Substitutions in a nanobody against a DUF4031 domain-containing protein

The target is a DUF4031 domain-containing protein from Actinomycetes.

Target sequence: MTVYVDDMRRRANLTGRPARWSHLMADGPYAHDQLMQAALDLGLRPEWIQHEGTHREHFDVTETVRQCAIAAGIAEPISYPRQTGELLARKRITHLDTQETR

Starting nanobody, numbered sequentially along the chain: QVQLVESGGGSVQAGGSLRLSCAASGTTAKPLMWGWFRQAPGKEREGVAALNAFTNSTYYADSVKGRFTVSLDNAKNTVYLQMNSLKPEDTALYYCAASFVVHDLPLSPSSYSYWGQGTQVTVSA

Computed backbone of the complex, before any changes:
Amino acid sequence: MTVYVDDMRRRANLTGRPARWSHLMADGPYAHDQLMQAALDLGLRPEWIQHEGTHREHFDVTETVRQCAIAAGIAEPISYPRQTGELLARKRITHLDTQETR
Amino acid sequence: QVQLVESGGGSVQAGGSLRLSCAASGTTAKPLMWGWFRQAPGKEREGVAALNAFTNSTYYADSVKGRFTVSLDNAKNTVYLQMNSLKPEDTALYYCAASFVVHDLPLSPSSYSYWGQGTQVTVSA
């Protein structure tokens, strides 16, 4: 399992309705494809991806989608900001190594 | 890729019973919504039964209440439709559907992202 969803649950009105938003992310050598597949399974549109191609790429998900992702076993819950930050730090190091070899 | 495979269809006399099965494969994830739909020739696809695996709630079309039962074996990622007291009007191609997200309209086709190819049920007078 390399797909994660945090518990930031920040209030925002991104879609014209108030909701609490968290981050859906992935790590590992297949992170992008795994993140995209998880998003499709959760009914998200591919174009909603944020920061695509960077170590910060993610989808924003509502609390309902977060709970479904966890219950369906699509994503593992992690804590915001500690575990999210640790994940991003790991991905940043891997991303920089990939850029240096390009 | 998630694939749904139905089985258990066939021919039966009116008053008989059949049990349909639908297994999800190609994923370790567990659908949260399961639905059974049917389509007779010349008619629109209609919702028959649904199960919300998150709440264990079940839903039935009025035409099948008391005769059909939907159930889930979550360990096998398999949903079942027990069809009793079958009538010729139940003759149709039966489809399994699944979603990893819970929606408000469990008997609506729009609530489901994954569909099986269908299994034929024929009920003779």

All structures and binding effects described here are computed, not measured.

Q: Does A29G + L32I, in the binder's CDR1, favour binding or disfavour it?

A: Disfavours it, the prediction says. Binder Leu32 rests against target Cys68, Ala71 and Ala72, a nonpolar stretch of helix, while isoleucine keeps the alanines but misses Cys68. Binder Ala29 grazes target Ala72 and Ile74, whereas glycine grazes only Ala72, and binder Phe100 also loses its contact with Ala72. Thinner packing is a likely cause, though neither substitution can be singled out. The starting design remains the parent sequence, meaning the best so far, from which the next candidate is made.

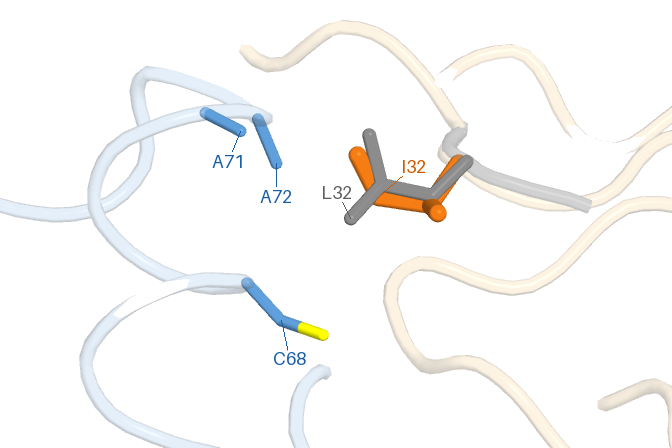
L32I beside target Cys68, Ala71 and Ala72, with the old side chain in gray, the new one in orange and target residues in blue. In every panel, a dashed line is a polar contact in that particular model; the text counts only contacts that most of the models share.

Q: If F54L went into the binder's CDR2, would the complex with the target be more or less stable?

A: More stable, as modelled. Phenylalanine and leucine both lie against target Ala71, so the contact itself does not explain the gain. Perhaps a smaller, more flexible side chain settles more easily against alanine's methyl group. F54L is carried into the parent sequence.

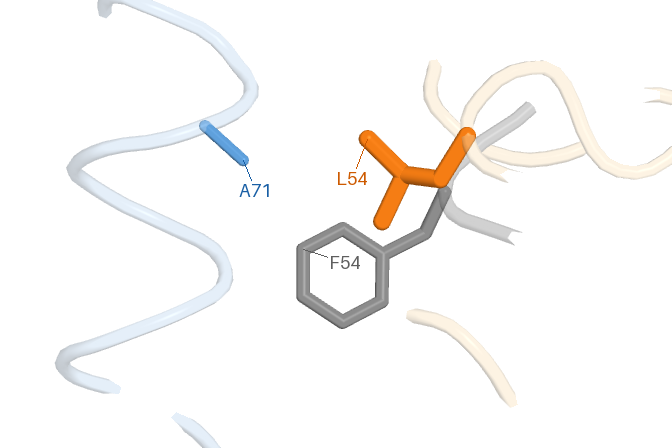
F54L next to target Ala71.

Q: Briefly: A29S and binding?

A: It is predicted to impair binding severely. Binder Ala29 lightly touches target Ala72 and Ile74, but with serine the nanobody cannot be placed reliably on the target. A hydroxyl may be unwelcome beside these nonpolar residues, though so light a contact hardly explains so large a loss. Ala29 stays.

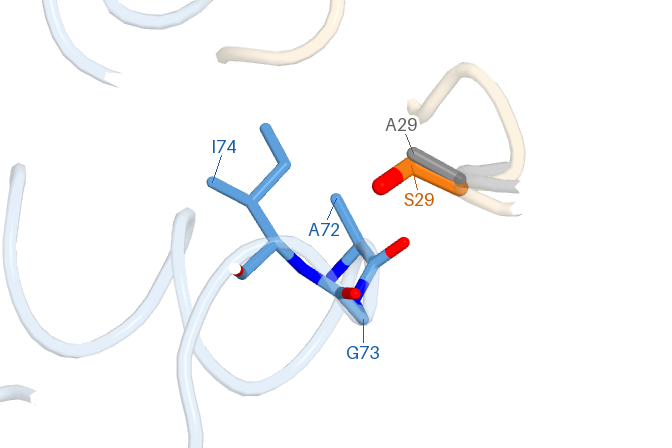
A29S laid onto the parent's pose, near target Ala72, Gly73 and Ile74.

Q: If we make V101A + Y114R in the binder's CDR3, do we lose affinity?

A: Yes, predicted affinity falls sharply. In the parent sequence, Val101 sits against target Leu42 and Cys68, and Tyr114 hydrogen-bonds to target Asp41. The candidate has no dependable binding mode and is dropped. Alanine probably leaves a gap in the packing, and although arginine could in principle pair with aspartate, that possibility does not save this combination.

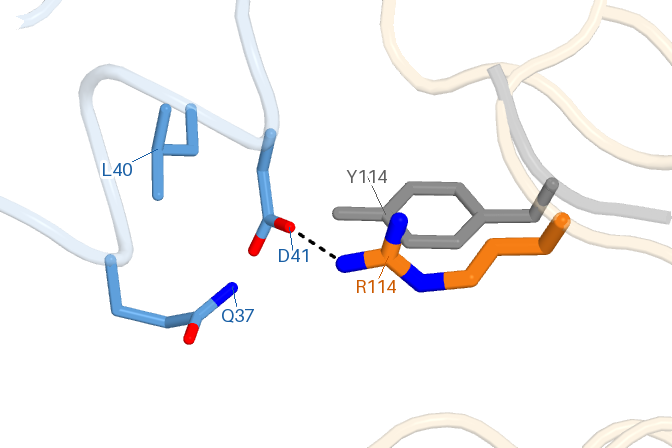
Y114R with target Gln37, Leu40 and Asp41.

Q: Does L32I + L54F favour binding or disfavour it?

A: Strongly disfavours it in the model. Binder Leu32 covers target Cys68, Ala71 and Ala72, and binder Leu54 meets Ala71, but no trustworthy complex emerges once both change. Undoing F54L plausibly costs something. Yet the first candidate also has Ile32 and Phe54 and still docks, so the contacts leave the size of this loss unexplained. Both leucines stay.

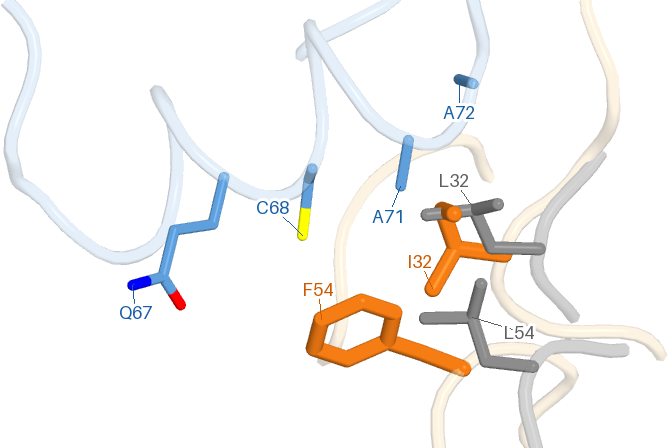
L32I + L54F beside target Gln67, Cys68, Ala71 and Ala72.

Q: If L32V + Y114W went into the binder, would the complex be more or less stable?

A: Less stable, by prediction. Valine is shorter than leucine and only skims target Cys68, Ala71 and Ala72. Tryptophan lacks tyrosine's hydroxyl, and the hydrogen bond to target Asp41 gives way to a glancing contact. Binder Val102 gains packing against target Cys68, apparently too little to compensate, and the parent sequence stands.

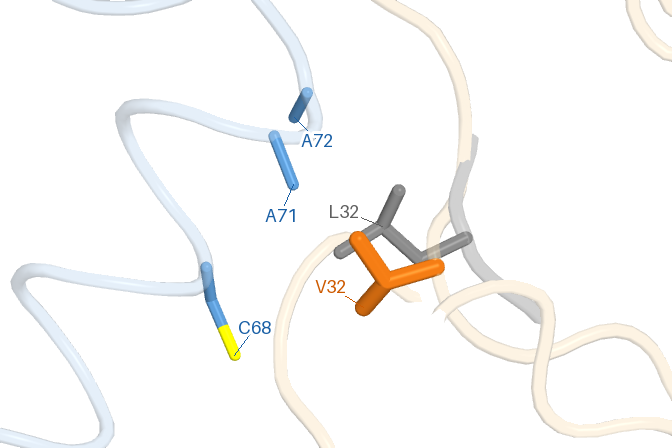
L32V facing target Cys68, Ala71 and Ala72.

Q: Briefly: L32F + F100H and binding?

A: The pair greatly impairs computed binding. The parent's Leu32 lies on the target helix, and its Phe100, in CDR3, lies against target Asp41, Ala72 and Ile74. The candidate finds no convincing position and is set aside. A rigid ring at 32 may crowd the helix, the more polar histidine may suit Ala72 and Ile74 poorly, or both.

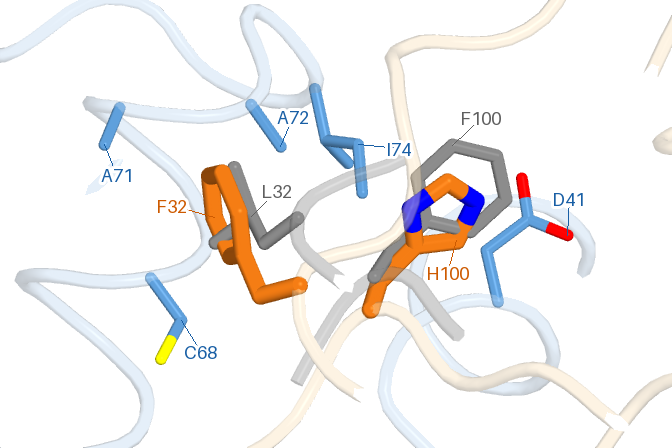
L32F + F100H among target Asp41, Cys68, Ala71, Ala72 and Ile74.

Q: If we make F100Y alone, do we lose affinity?

A: Yes, expected affinity drops steeply. Tyrosine adds only a hydroxyl to the ring that meets target Asp41, Ala72 and Ile74, yet the complex can no longer be modelled with confidence. The site may lack room for that group, or bury it without a well-placed hydrogen-bond partner. The binder keeps Phe100.

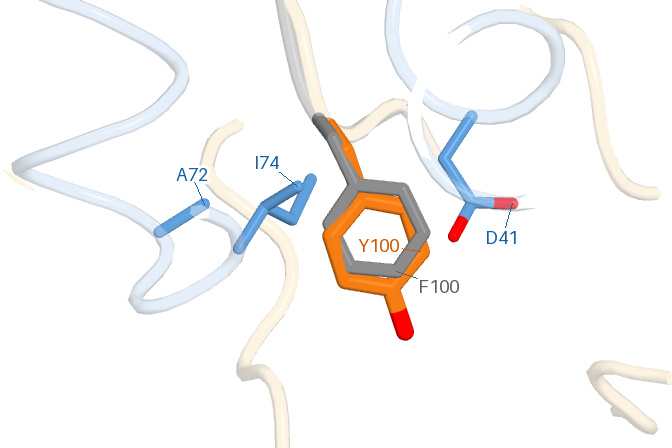
F100Y laid onto the parent's pose, with target Asp41, Ala72 and Ile74.

Q: Does L105R, in the binder's CDR3, favour binding or disfavour it?

A: Favours it, according to the prediction. Neither leucine nor arginine makes lasting contact with the target here, so contacts offer no explanation. If the position faces solvent, a charged side chain may suit the loop better than a greasy one. The parent sequence now carries F54L + L105R.

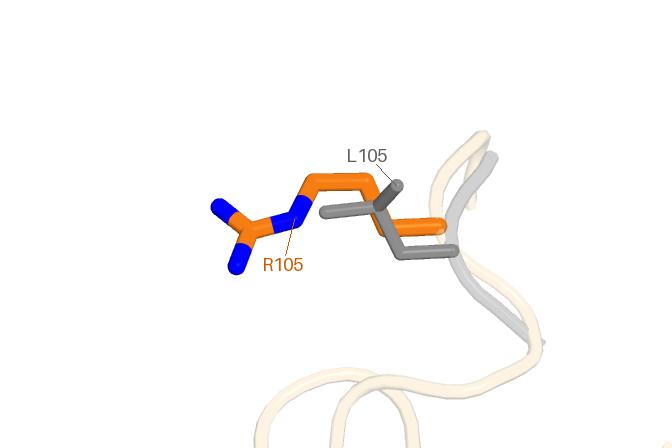
L105R, with no target residue close enough to draw.

Q: If D104S went in next door, would the complex be more or less stable?

A: Far less stable, as computed. Binder Asp104 has no consistent partner on the target, yet the serine candidate yields no reliable complex. An indirect effect on the shape of CDR3 is possible, but the contacts give no reason. The candidate is not carried forward.

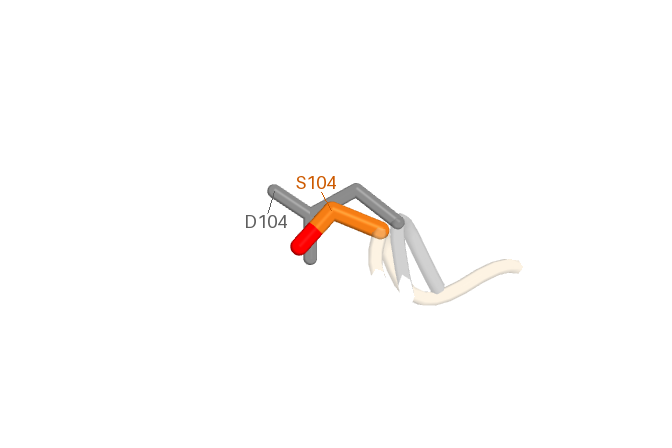
D104S laid onto the parent's pose, with no target residue near enough to show.

Q: Briefly: L32W + Y114K and binding?

A: Predicted binding is badly impaired. These substitutions replace both the binder's leucine on target Cys68, Ala71 and Ala72 and its tyrosine bonded to target Asp41, and no credible docking remains. Tryptophan may be too bulky for the helix surface, and lysine, despite its complementary charge, may not reproduce tyrosine's geometry. Their shares cannot be separated, and neither is kept.

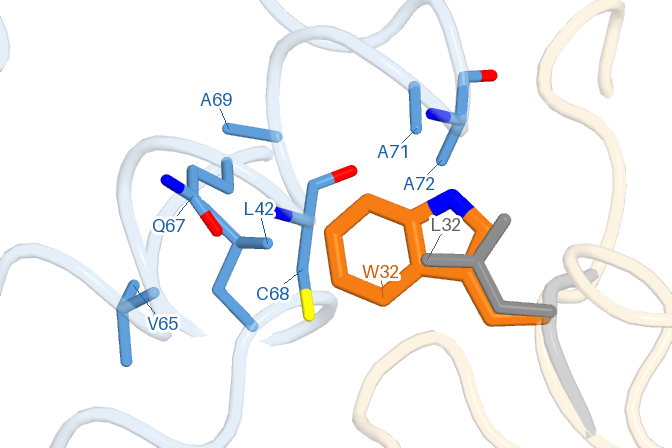
L32W laid onto the parent's pose, amid target residues including Leu42, Cys68, Ala71 and Ala72.

Q: If we make F100I, do we lose affinity?

A: Yes, modelled affinity falls a long way. Binder Phe100 spans target Asp41, Ala72 and Ile74, whereas with isoleucine the nanobody's placement becomes uncertain. Taken with the tyrosine result, this suggests that neither hydrophobicity nor a ring is enough, and that the site prefers a flat, wholly nonpolar side chain. Phe100 stays.

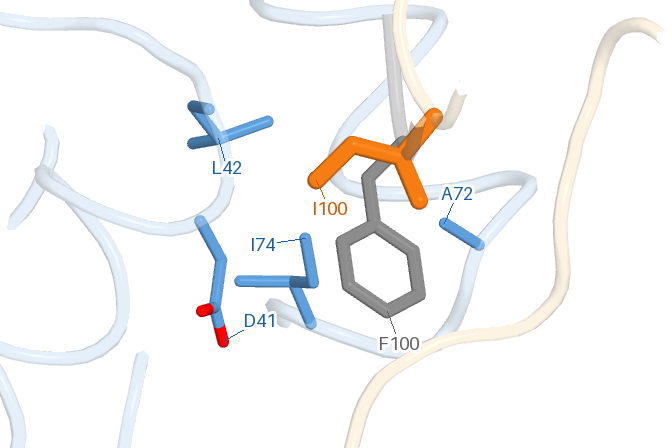
F100I with target Asp41, Leu42, Ala72 and Ile74.

Q: Does P31L + D104S favour binding or disfavour it?

A: Favours it in the model. Neither position holds a steady contact with the target before or after. Elsewhere, though, binder Lys30 gains packing against target Ala72, and binder Val101 against target Cys68. Since D104S alone does so poorly in the same parent, P31L appears to make the difference, perhaps by freeing the CDR1 backbone from proline's constraint. Its effect without D104S is unknown, and both join the parent sequence.

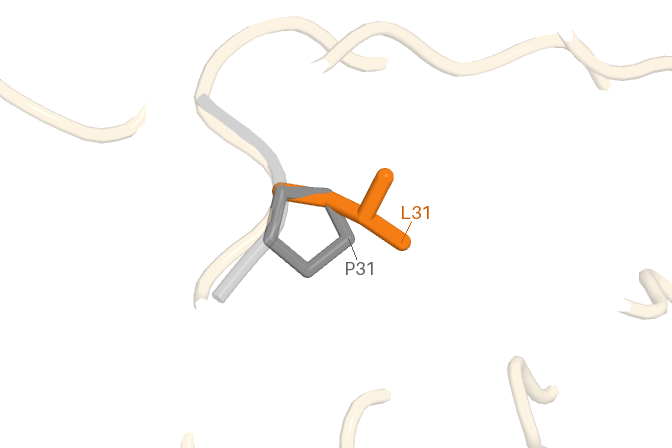
P31L, with no target residue within drawing range.

Q: If V102R went into the binder's CDR3, would the complex be more or less stable?

A: Much less stable, the prediction says. In the current parent, Val102 nestles against target Cys68, and with arginine there is no well-defined complex. A long, charged side chain probably fits badly where a compact, nonpolar one meets the helix. Val102 is retained.

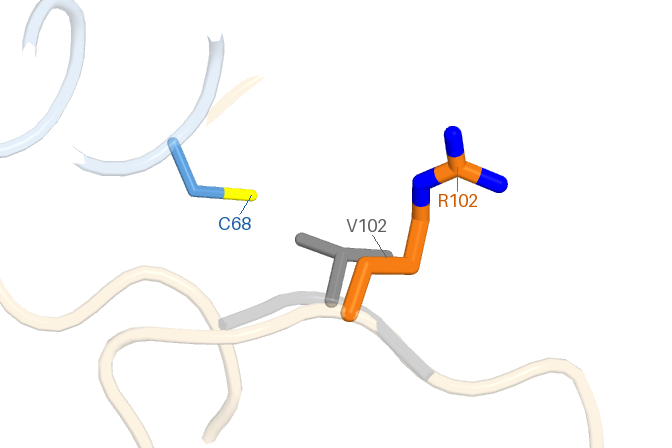
V102R laid onto the parent's pose, next to target Cys68.

Q: Briefly: A29P and binding?

A: It impairs predicted binding. Binder Ala29 by now sits against Ile74, in a target loop, and proline keeps that contact, so lost packing does not account for the result. Proline's restricted backbone may suit this part of CDR1 less well. The parent sequence is unchanged.

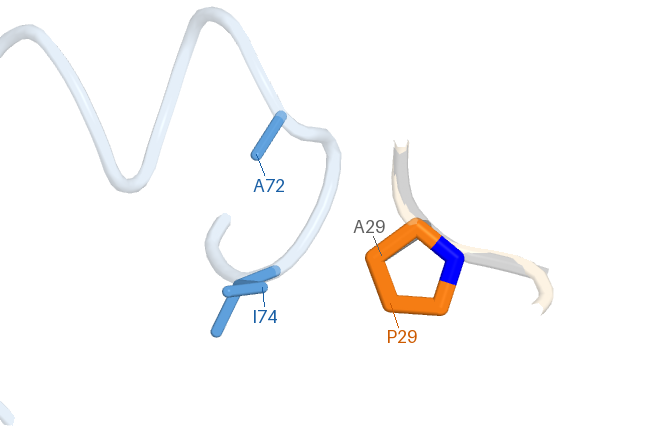
A29P near target Ala72 and Ile74.

Q: If we make T55G in the binder's CDR2, do we lose affinity?

A: No, computed affinity is roughly kept. Neither threonine nor glycine engages the target steadily. The neighbouring binder Leu54 loses its packing against target Ala71 at little apparent cost, which hints that this contact is dispensable here. With no clear gain, T55G is not adopted.

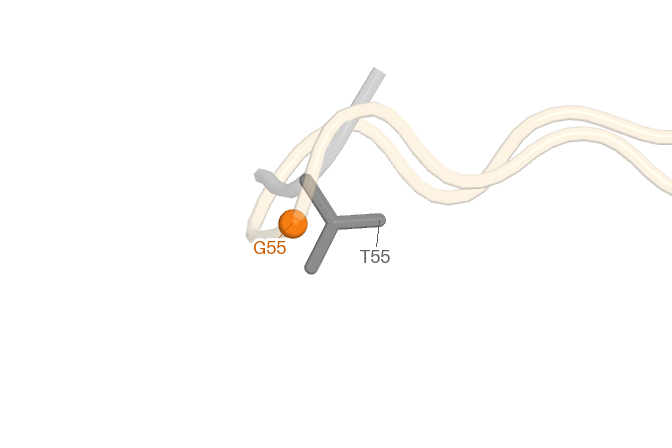
T55G, with no target residue close enough to appear.

Q: Does L32I + Y114P favour binding or disfavour it?

A: Heavily disfavours it, as modelled. Binder Ile32 again reaches target Ala71 and Ala72 but not Cys68, possibly because it branches closer to the backbone than leucine does. Binder Pro114 cannot donate a hydrogen bond to target Asp41 and makes no lasting contact. Both losses probably contribute, and the candidate is dropped.

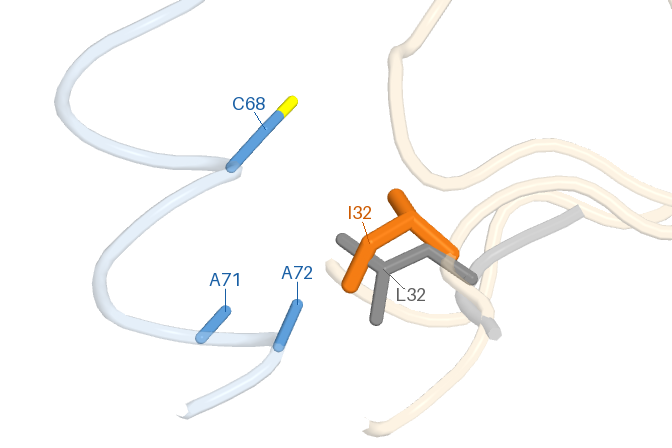
L32I alongside target Cys68, Ala71 and Ala72.

Q: If L54V went into the binder, would the complex be more or less stable?

A: About equally stable, by prediction. Leucine presses on target Ala71, while the shorter valine only brushes it. As with T55G, loosening this contact seems to matter little, so the earlier gain from F54L may owe more to removing the ring than to leucine's fit. The parent sequence keeps Leu54.

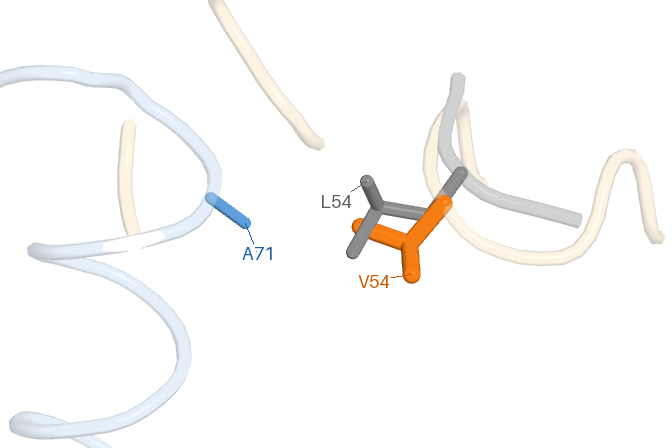
L54V beside target Ala71.

The best design overall carries P31L + F54L + D104S + L105R. It is predicted to bind far better than the starting nanobody, with a confidently modelled interface.

Final sequence: QVQLVESGGGSVQAGGSLRLSCAASGTTAKLLMWGWFRQAPGKEREGVAALNALTNSTYYADSVKGRFTVSLDNAKNTVYLQMNSLKPEDTALYYCAASFVVHSRPLSPSSYSYWGQGTQVTVSA

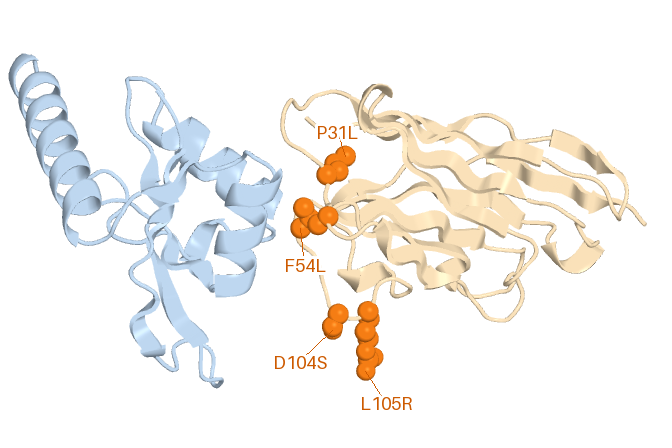
The whole final complex, with the target in pale blue, the binder in pale orange and the side chains that differ from the start as orange spheres.

Against this target, the predictions favour a binder that covers the nonpolar surface of target Leu42, Cys68, Ala71, Ala72 and Ile74 with closely fitting hydrophobic side chains. In CDR1, that means leucine at 32 across Cys68, Ala71 and Ala72, alanine at 29 against Ile74, and a backbone hydrogen bond from binder Lys30 to the backbone of target Ala72. In CDR3, it means phenylalanine at 100 against target Asp41 and Ile74, compact valines at 101 and 102 around Cys68, and tyrosine at 114 to hydrogen-bond with Asp41. The evidence for binder positions 32, 101 and 114 comes only from paired substitutions and is less certain.

The predicted gains lie around this core: an aliphatic side chain at binder position 54, arginine at 105, and leucine at 31 together with serine at 104. The predictions argue against D104S alone, serine or proline at 29, arginine at 102, and even conservative replacements for Phe100. They also disfavour every tested combination that reshapes Leu32 or gives up Tyr114, including those that offer target Asp41 a positive charge.